# Reading substitutions in a nanobody against CyaY

The target is the iron-sulfur cluster assembly protein CyaY from Gammaproteobacteria.

Target sequence: MNDTSFELRAEQTLESIVEALEALEALDDTEIDLIDGVLTLEFDDGSQIIMNRQAAANQLWMASPDGPAHFDMRDDGWKNDKTGEDLADALGGALSRKLGSRVAIVI

Starting nanobody, numbered sequentially along its chain: QVQLVESGGGLVQPGRSLRLSCAASGYDVKKYGFAWYRQAPGKQRELVASIYSNGITDYADSVKGRFTISRDNGKNTVYLQMNSLKPEDTAVYYCNVSPPDYWGQGTQVTVSS

Co-folded model of the target and the binder:
């Protein structure tokens, strides 16, 4: 697997996530930034969800109040390297727990 | 651009401690995540510990409870405190930030009687 394919897919995934997040009214009060390949969501209480690529592992990494998670690049998307959970489902779950309401991410 | 300089490696006896430092320039340690990797001769580089900009940390199972990653935003430096060192910890230790996937030159840690 070459680094160019990973870097391109990781950035495209982060950009798709931003588009999905910006469409959600539940996140109107949440600051969303994608800067230099690091996606940051900052909530009103100052807590953050961070997502970034990790080239050494060909993974997307996410850190939320639920703890860290690493997602492998697969043909069918990005899957948690321990549980197999889809990245979008994991993010939606973390958001739902943070906001106290159901949030689904489709990318 | 980012420069990462590791220091603090050396030769130590089993059971002793070392503290590795990764001084960063051109990259704000409080805004980005950092990781320590290690590579023993003939083996693949492996993740040891990571710290995210929001302060969350992660550790490899083999070092959990013995190693602690931390940062000092005022000195723009990331640390790896390594306690209860074992011969299996012998490796070159590298500091990494990704993105954009920059690496230090590494510092040798050798744990031997």
């Amino acid at each position: 697997m070459n680094d160019t394919s990973f870097e391109l897919r990781a950035e495209q995934t982060l950009e798709s996530i931003v588009e999905a997040l910006e469409a959600l009214e539940a996140l109107d009060d949440t600051e969303i930034d994608l800067i230099d390949g690091v996606l940051t969501l900052e909530f009103d209480d100052g807590s953050q969800i961070i997502m970034n690529r990790q080239a050494a592992a060909n993974q997307l990494w996410m850190a939320s109040p639920d703890g860290p998670a690493h997602f492998d690049m697969r043909d069918d998307g990005w899957k948690n390297d321990k549980t197999g959970e889809d990245l979008a489902d994991a993010l939606g779950g973390a958001l739902s727990r943070k906001l106290g309401s159901r949030v689904a991410i489709v990318i | 651009q980012v420069q990462l300089v590791e220091s603090g490696g050396g030769l130590v006896q089993p059971g002793r401690s070392l503290r590795l430092s990764c001084a960063a320039s051109g990259y704000d340690v409080k805004k980005y995540g950092f990781a320590w990797y290690r590579q023993a001769p003939g083996k693949q580089r492996e993740l040891v510990a990571s710290i995210y900009s929001n302060g969350i940390t992660d550790y490899a199972d083999s070092v959990k409870g013995r190693f602690t990653i931390s940062r000092d935003n005022g000195k723009n430096t990331v640390y790896l405190q390594m306690n209860s060192l074992k011969p299996e910890d012998t490796a070159v230790y590298y500091c990494n930030v990704s993105p954009p996937d920059y690496w230090g030159q590494g510092t040798q840690v050798t744990v031997s009687s």

Every structure and binding outcome here is a computed prediction, and none comes from an assay.

## 1. Position 98

Is S to F at position 98, in the binder's CDR3, a gain, a loss or neutral for binding? A predicted gain. The serine hydrogen-bonds with target N52 and the backbone of R53 and A55, and touches Q54. Phenylalanine gives up those bonds and lies against N52, Q54 and W61, so broad aromatic contact seems worth more here. We keep F98.

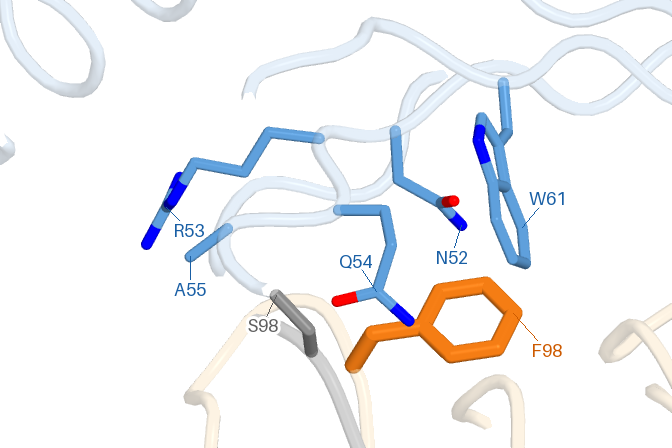
S to F at position 98 near target N52, Q54 and W61, with the old side chain gray, the new one orange and target residues blue. These views use one predicted model apiece and draw its polar contacts as dashes; some don't hold up in repeat predictions, and the text doesn't count them.

## 2. Positions 35 and 99

Do A to D at position 35 and P to H at position 99 raise affinity? No, predicted affinity falls sharply. Binder A35, in CDR1, only grazes target Q54, while P99, in CDR3, nestles against target G37, V38, N52 and R53. The variant has no reliable bound structure, so we cannot divide the blame. We drop both.

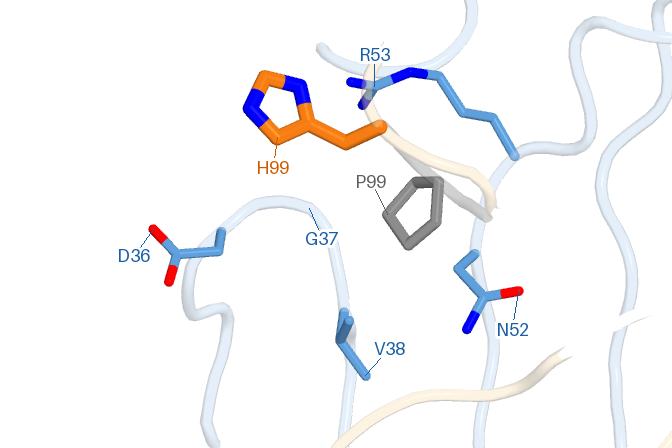
P to H at position 99, overlaid on the earlier pose, near target G37, V38, N52 and R53.

## 3. Position 52

Would Y to F at position 52, in CDR2, make the binder better? Probably, yes, by the prediction. The ring stays against target W61 and A63 and trades P68 for M62, while binder S50 reaches W61 again. The tyrosine has no hydrogen bond to the target, so losing its hydroxyl may suit this largely nonpolar patch. F52 stays.

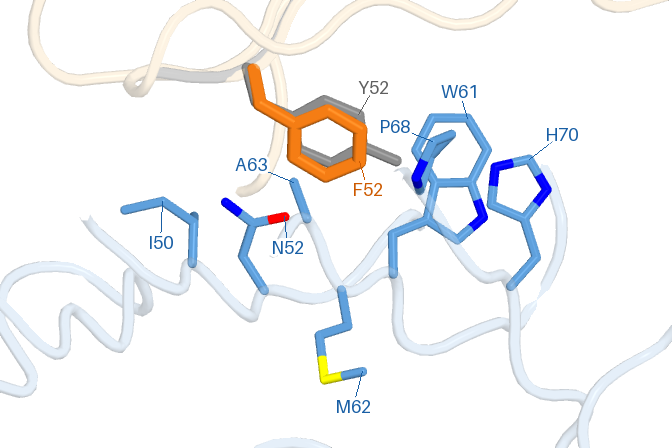
Y to F at position 52 near target W61, M62, A63 and P68.

## 4. Position 33

Would G to N at position 33, in CDR1, disrupt binding? Yes, predicted binding weakens. The glycine has no lasting target contact, and asparagine adds a hydrogen bond to target N52. But the neighboring binder Y32 loses its hold on target D36 and V38, which may cost more than the new bond earns. We keep glycine.

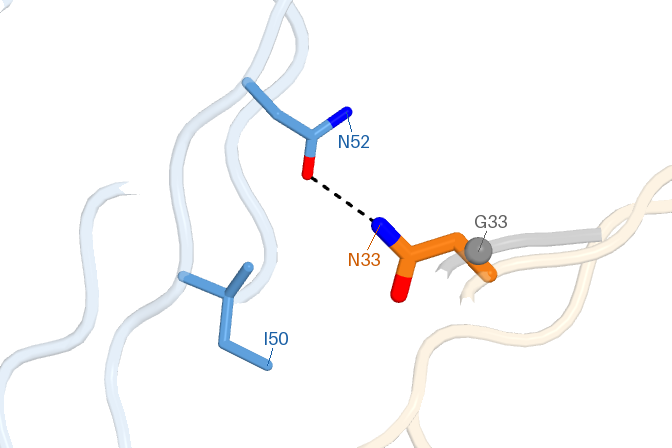
G to N at position 33 near target I50 and N52.

## 5. Position 31

Is binding lower or higher after K to R at position 31, in CDR1? Neither; the prediction is essentially the same. Lysine forms a salt bridge with target D36, whereas arginine only brushes I35, D36 and V38. That bridge appears dispensable, but the best design so far keeps its lysine.

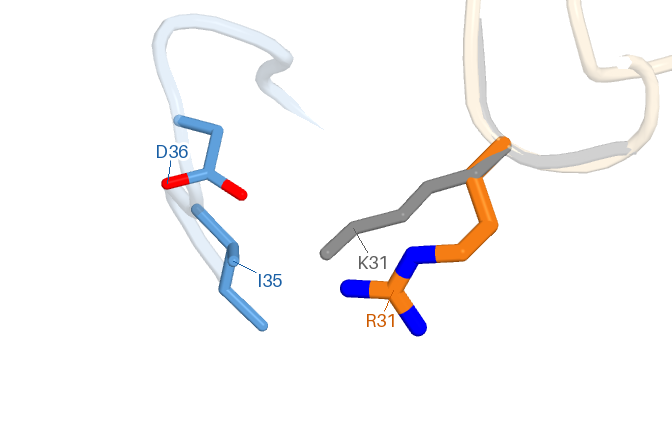
K to R at position 31 near target I35 and D36.

## 6. Position 98

Does F to I at position 98 count as gain, loss or neutral? A large predicted loss. Isoleucine still meets target Q54 and W61 but no longer reaches N52. Being hydrophobic is evidently not enough, and a flat ring may span this surface better than a short, branched chain. F98 remains.

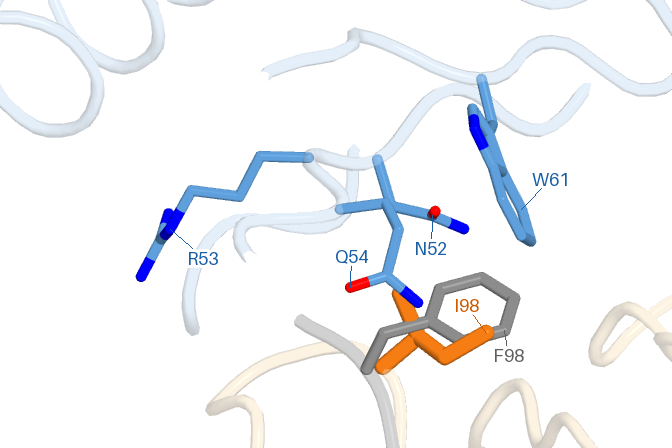
F to I at position 98 near target N52, Q54 and W61.

## 7. Position 99

Is P to F at position 99 a gain-of-affinity substitution? No, it greatly reduces predicted affinity. The ring retains target G37 and R53 but exchanges V38 and N52 for the acidic E7 and D36. Binder Y32 also leaves target V38, and framework Y37 leaves target A56. Proline's compact shape seems to fit better, and we retain it.

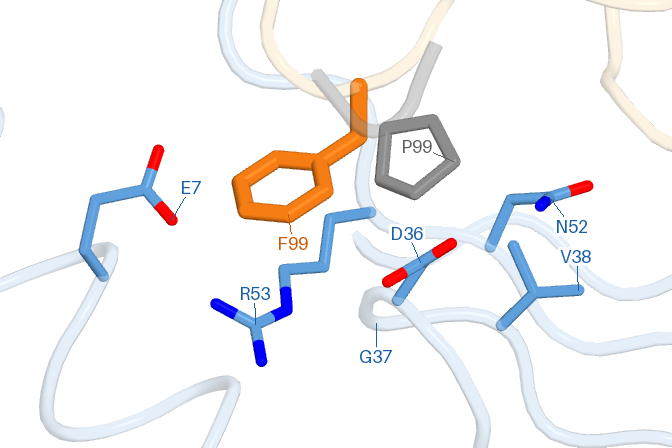
P to F at position 99 near target E7, D36, G37 and R53.

## 8. Positions 58 and 99

Would D to F at position 58 with P to Y at position 99 improve the binder? Probably not; the prediction looks far worse. In CDR2, F58 touches target P68 and H70 but lacks the aspartate's hydrogen bond to H70. Y99 gives up target V38 and N52 for D36, the binder shifts, and its F98 loses target Q54. This resembles step 7, though either substitution could contribute. Neither is kept.

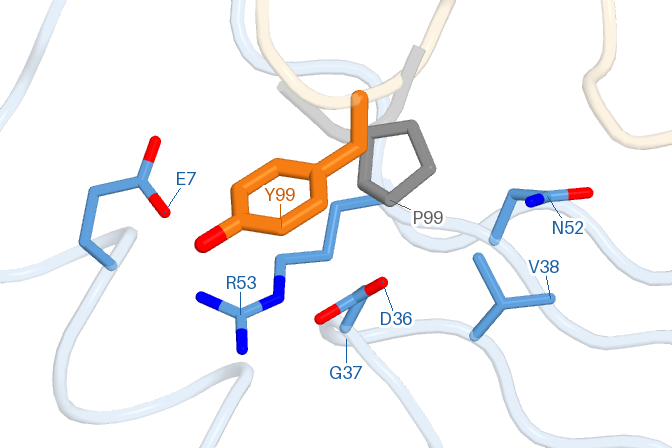
P to Y at position 99 near target D36, G37, V38 and R53.

## 9. Positions 28 and 31

Would D to I at position 28 with K to R at position 31, both in CDR1, disrupt binding? No, they enhance predicted binding. Position 28 has no steady target contact before or after. R31 trades the salt bridge to target D36 for contact with nonpolar I35 and V38, and binder F52 moves from target M62 to I50.

Arginine alone was neutral in step 5, which points to I28 or to the combination. Perhaps the loop settles differently, though the contacts do not show how. We carry both forward.

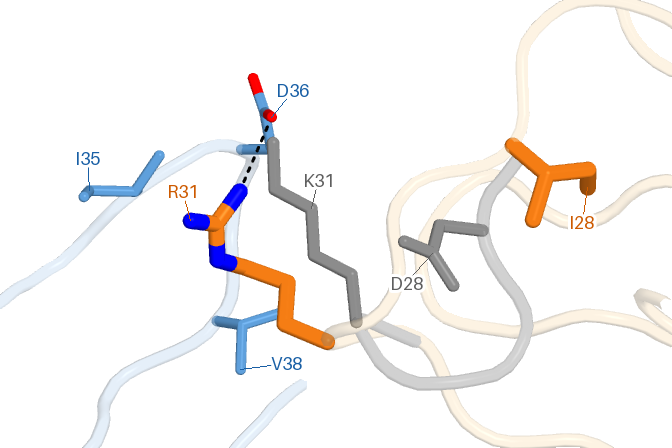
D to I at position 28 and K to R at position 31, with target I35, D36 and V38.

## 10. Position 53

Does binding go down or up after S to K at position 53, in CDR2? Far down, in the prediction. Serine barely reaches target Q48 and I50. Lysine lies against V38, T40 and I50 and hydrogen-bonds to T40, while binder R31 loses target V38. The added contacts do not explain the loss, though crowding might. Serine stays.

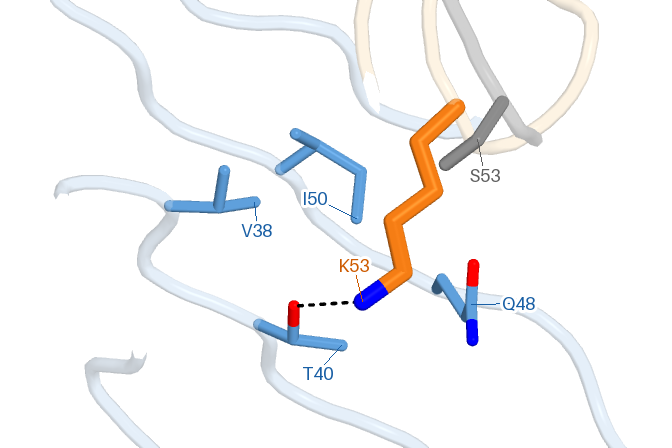
S to K at position 53 near target V38, T40, Q48 and I50.

## 11. Position 56

Would you label I to V at position 56, in CDR2, a gain, a loss or neutral? Neutral, as predicted binding goes. The shorter valine loses target S64 but still covers A63, G67 and P68, apparently enough for this patch. We stay with isoleucine.

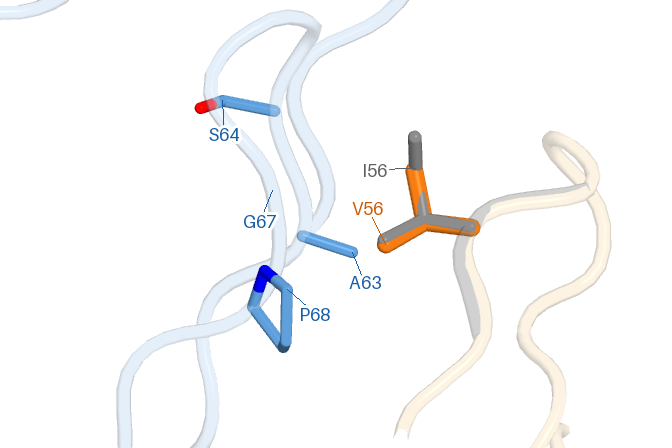
I to V at position 56 near target A63, S64, G67 and P68.

## 12. Position 54

Does N to M at position 54, in CDR2, raise affinity? No, predicted affinity is about unchanged. Asparagine hydrogen-bonds to the backbone of target Q48 and A63 and touches I50. Methionine rests against all three, so its packing may compensate for the lost bonds. Binder N54 remains.

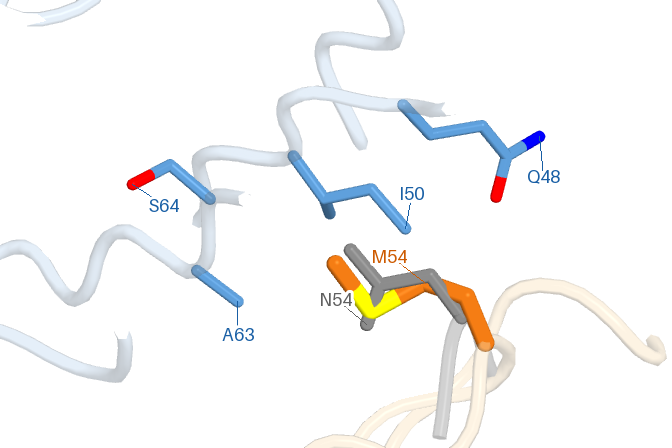
N to M at position 54 near target Q48, I50 and A63.

## 13. Position 99

Would P to A at position 99 make a better binder? Probably not; predicted binding is far worse. Alanine only skims the target surface that proline fills, and binder Y37 and S50 lose target A56 and W61, respectively. A smaller residue fails as a larger one did, suggesting that proline supplies a particular shape and perhaps a stiffer loop. We keep it.

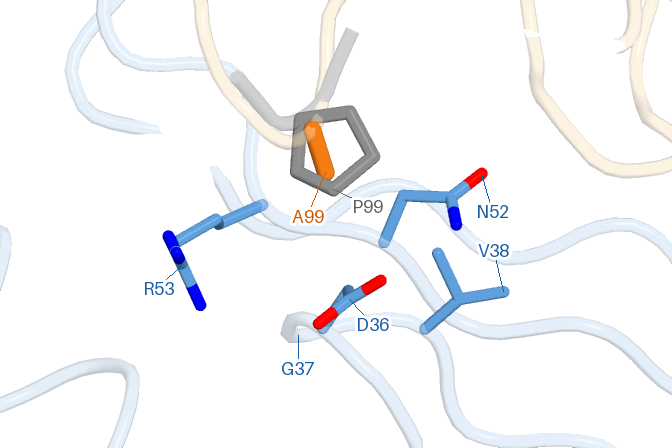
P to A at position 99 near target G37, V38, N52 and R53.

## 14. Positions 53 and 99

Would S to R at position 53 with P to I at position 99 disrupt binding? Yes, predicted binding is severely disrupted. A long cation replaces the serine near target Q48 and I50, and the proline against target G37, V38, N52 and R53 is gone. No dependable complex emerges to show new contacts. Both positions have already proved sensitive, and we discard the pair.

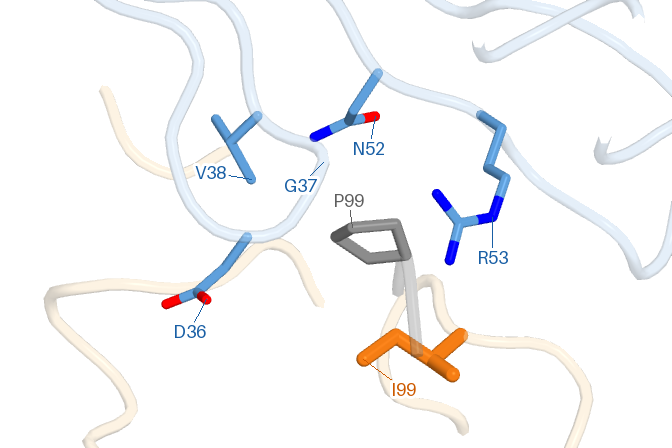
P to I at position 99, overlaid on the earlier pose, near target G37, V38, N52 and R53.

## 15. Position 53

Is binding lower or higher after S to D at position 53? Much lower, by the prediction. Aspartate hardly touches target I50 and loses serine's faint contact with Q48. Binder Y32 lets go of target D36 and V38, and P99 of target G37. Since both charges fare badly, this spot may need a small, uncharged residue. We keep serine.

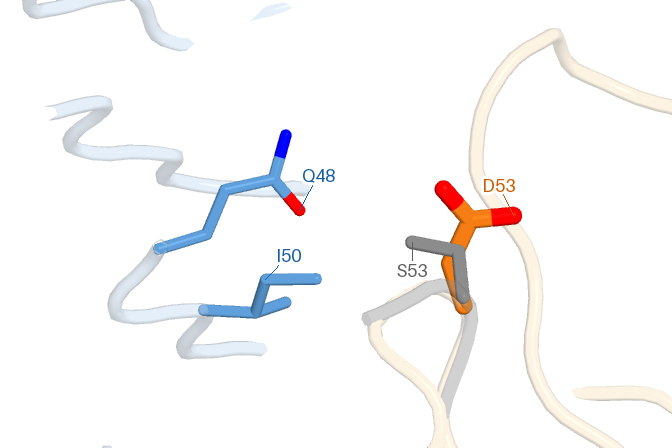
S to D at position 53 near target Q48 and I50.

## 16. Position 99

With I28 and R31 now in place, is P to F at position 99 a gain, a loss or neutral? A large predicted loss, as in step 7. The ring touches target D36, G37 and R53 but again misses V38 and N52, and binder Y37 again loses target A56. The altered CDR1 does not rescue it, so proline stays.

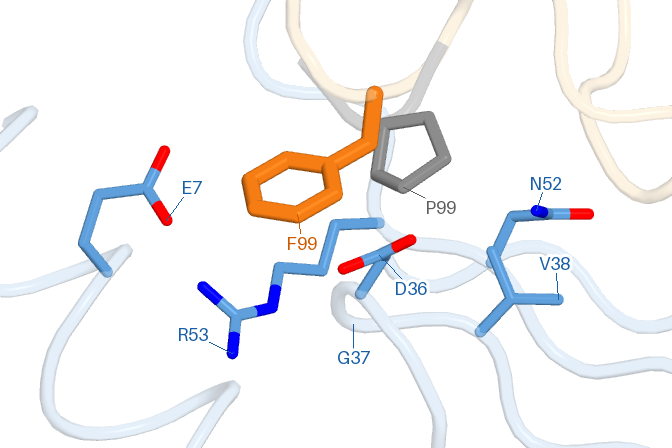
P to F at position 99 near target D36, G37, V38 and R53.

## 17. Positions 53 and 99

Do S to I at position 53 and P to S at position 99 bring a gain in affinity? No, predicted affinity drops steeply. I53 makes firmer contact with target I50, and S99 replaces proline's packing with a hydrogen bond to the backbone of target R53. Meanwhile binder R31 and Y32 both leave target V38. We cannot separate the two effects, and keep neither substitution.

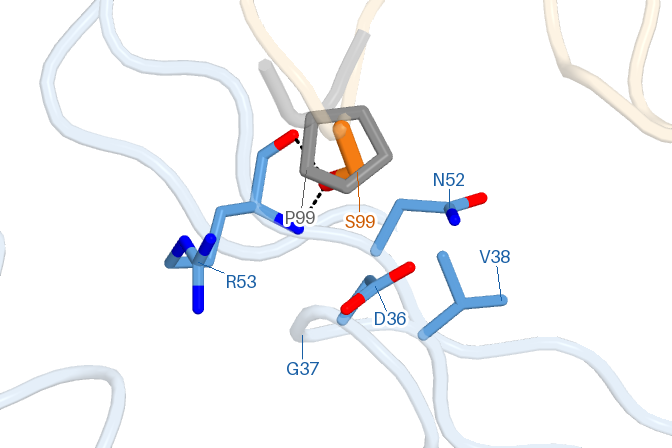
P to S at position 99 near target G37, V38, N52 and R53.

## 18. Positions 54 and 101

Would N to E at position 54 with D to L at position 101 make the binder better? Probably not; the prediction looks far worse. Binder N54 bonds to the backbone of target Q48 and A63, and D101, in CDR3, rests on target A55. The variant has no trustworthy bound arrangement. Methionine was tolerated at 54, so the glutamate's charge may be at fault, but so may the leucine. We drop both.

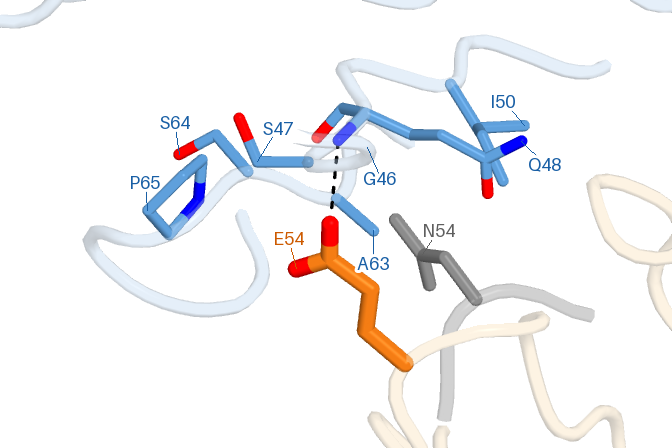
N to E at position 54 near target Q48, I50, A63 and S64.

## What CyaY wants from a binder

The best design overall comes from step 9. It carries D to I at position 28, K to R at position 31, Y to F at position 52 and S to F at position 98. Its modelled interface is confident, and it is predicted to bind far better than the start.

Final sequence: QVQLVESGGGLVQPGRSLRLSCAASGYIVKRYGFAWYRQAPGKQRELVASIFSNGITDYADSVKGRFTISRDNGKNTVYLQMNSLKPEDTAVYYCNVFPPDYWGQGTQVTVSS

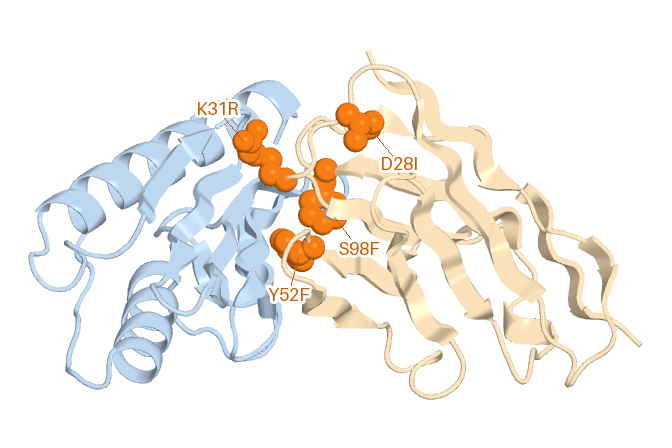
The final complex, with the target pale blue, the binder pale orange and side chains that differ from the start as orange spheres.

The predictions favor aromatic rings around target W61: binder F98, which also covers target N52 and Q54, and F52, which also covers target I50 and A63. They favor proline at 99, against target G37, V38, N52 and R53. In CDR1 they favor I28 and R31 together, with R31 and Y32 on the target's I35, D36 and V38 patch.

There is some freedom in CDR2, where position 56 accepts isoleucine or valine and position 54 asparagine or methionine. Binder Y37 and W103 on target A56, L47 and S50 on target W61, and the hydrogen bond from N96 to target Q54 also support the interface, though none is varied here.

The predictions argue against replacing P99, putting isoleucine at 98, giving position 53 a charge or replacing G33 with asparagine. At 33 and 53, a new hydrogen bond comes with weaker predicted binding and lost contacts nearby, so judge each added contact by what happens to its neighbors.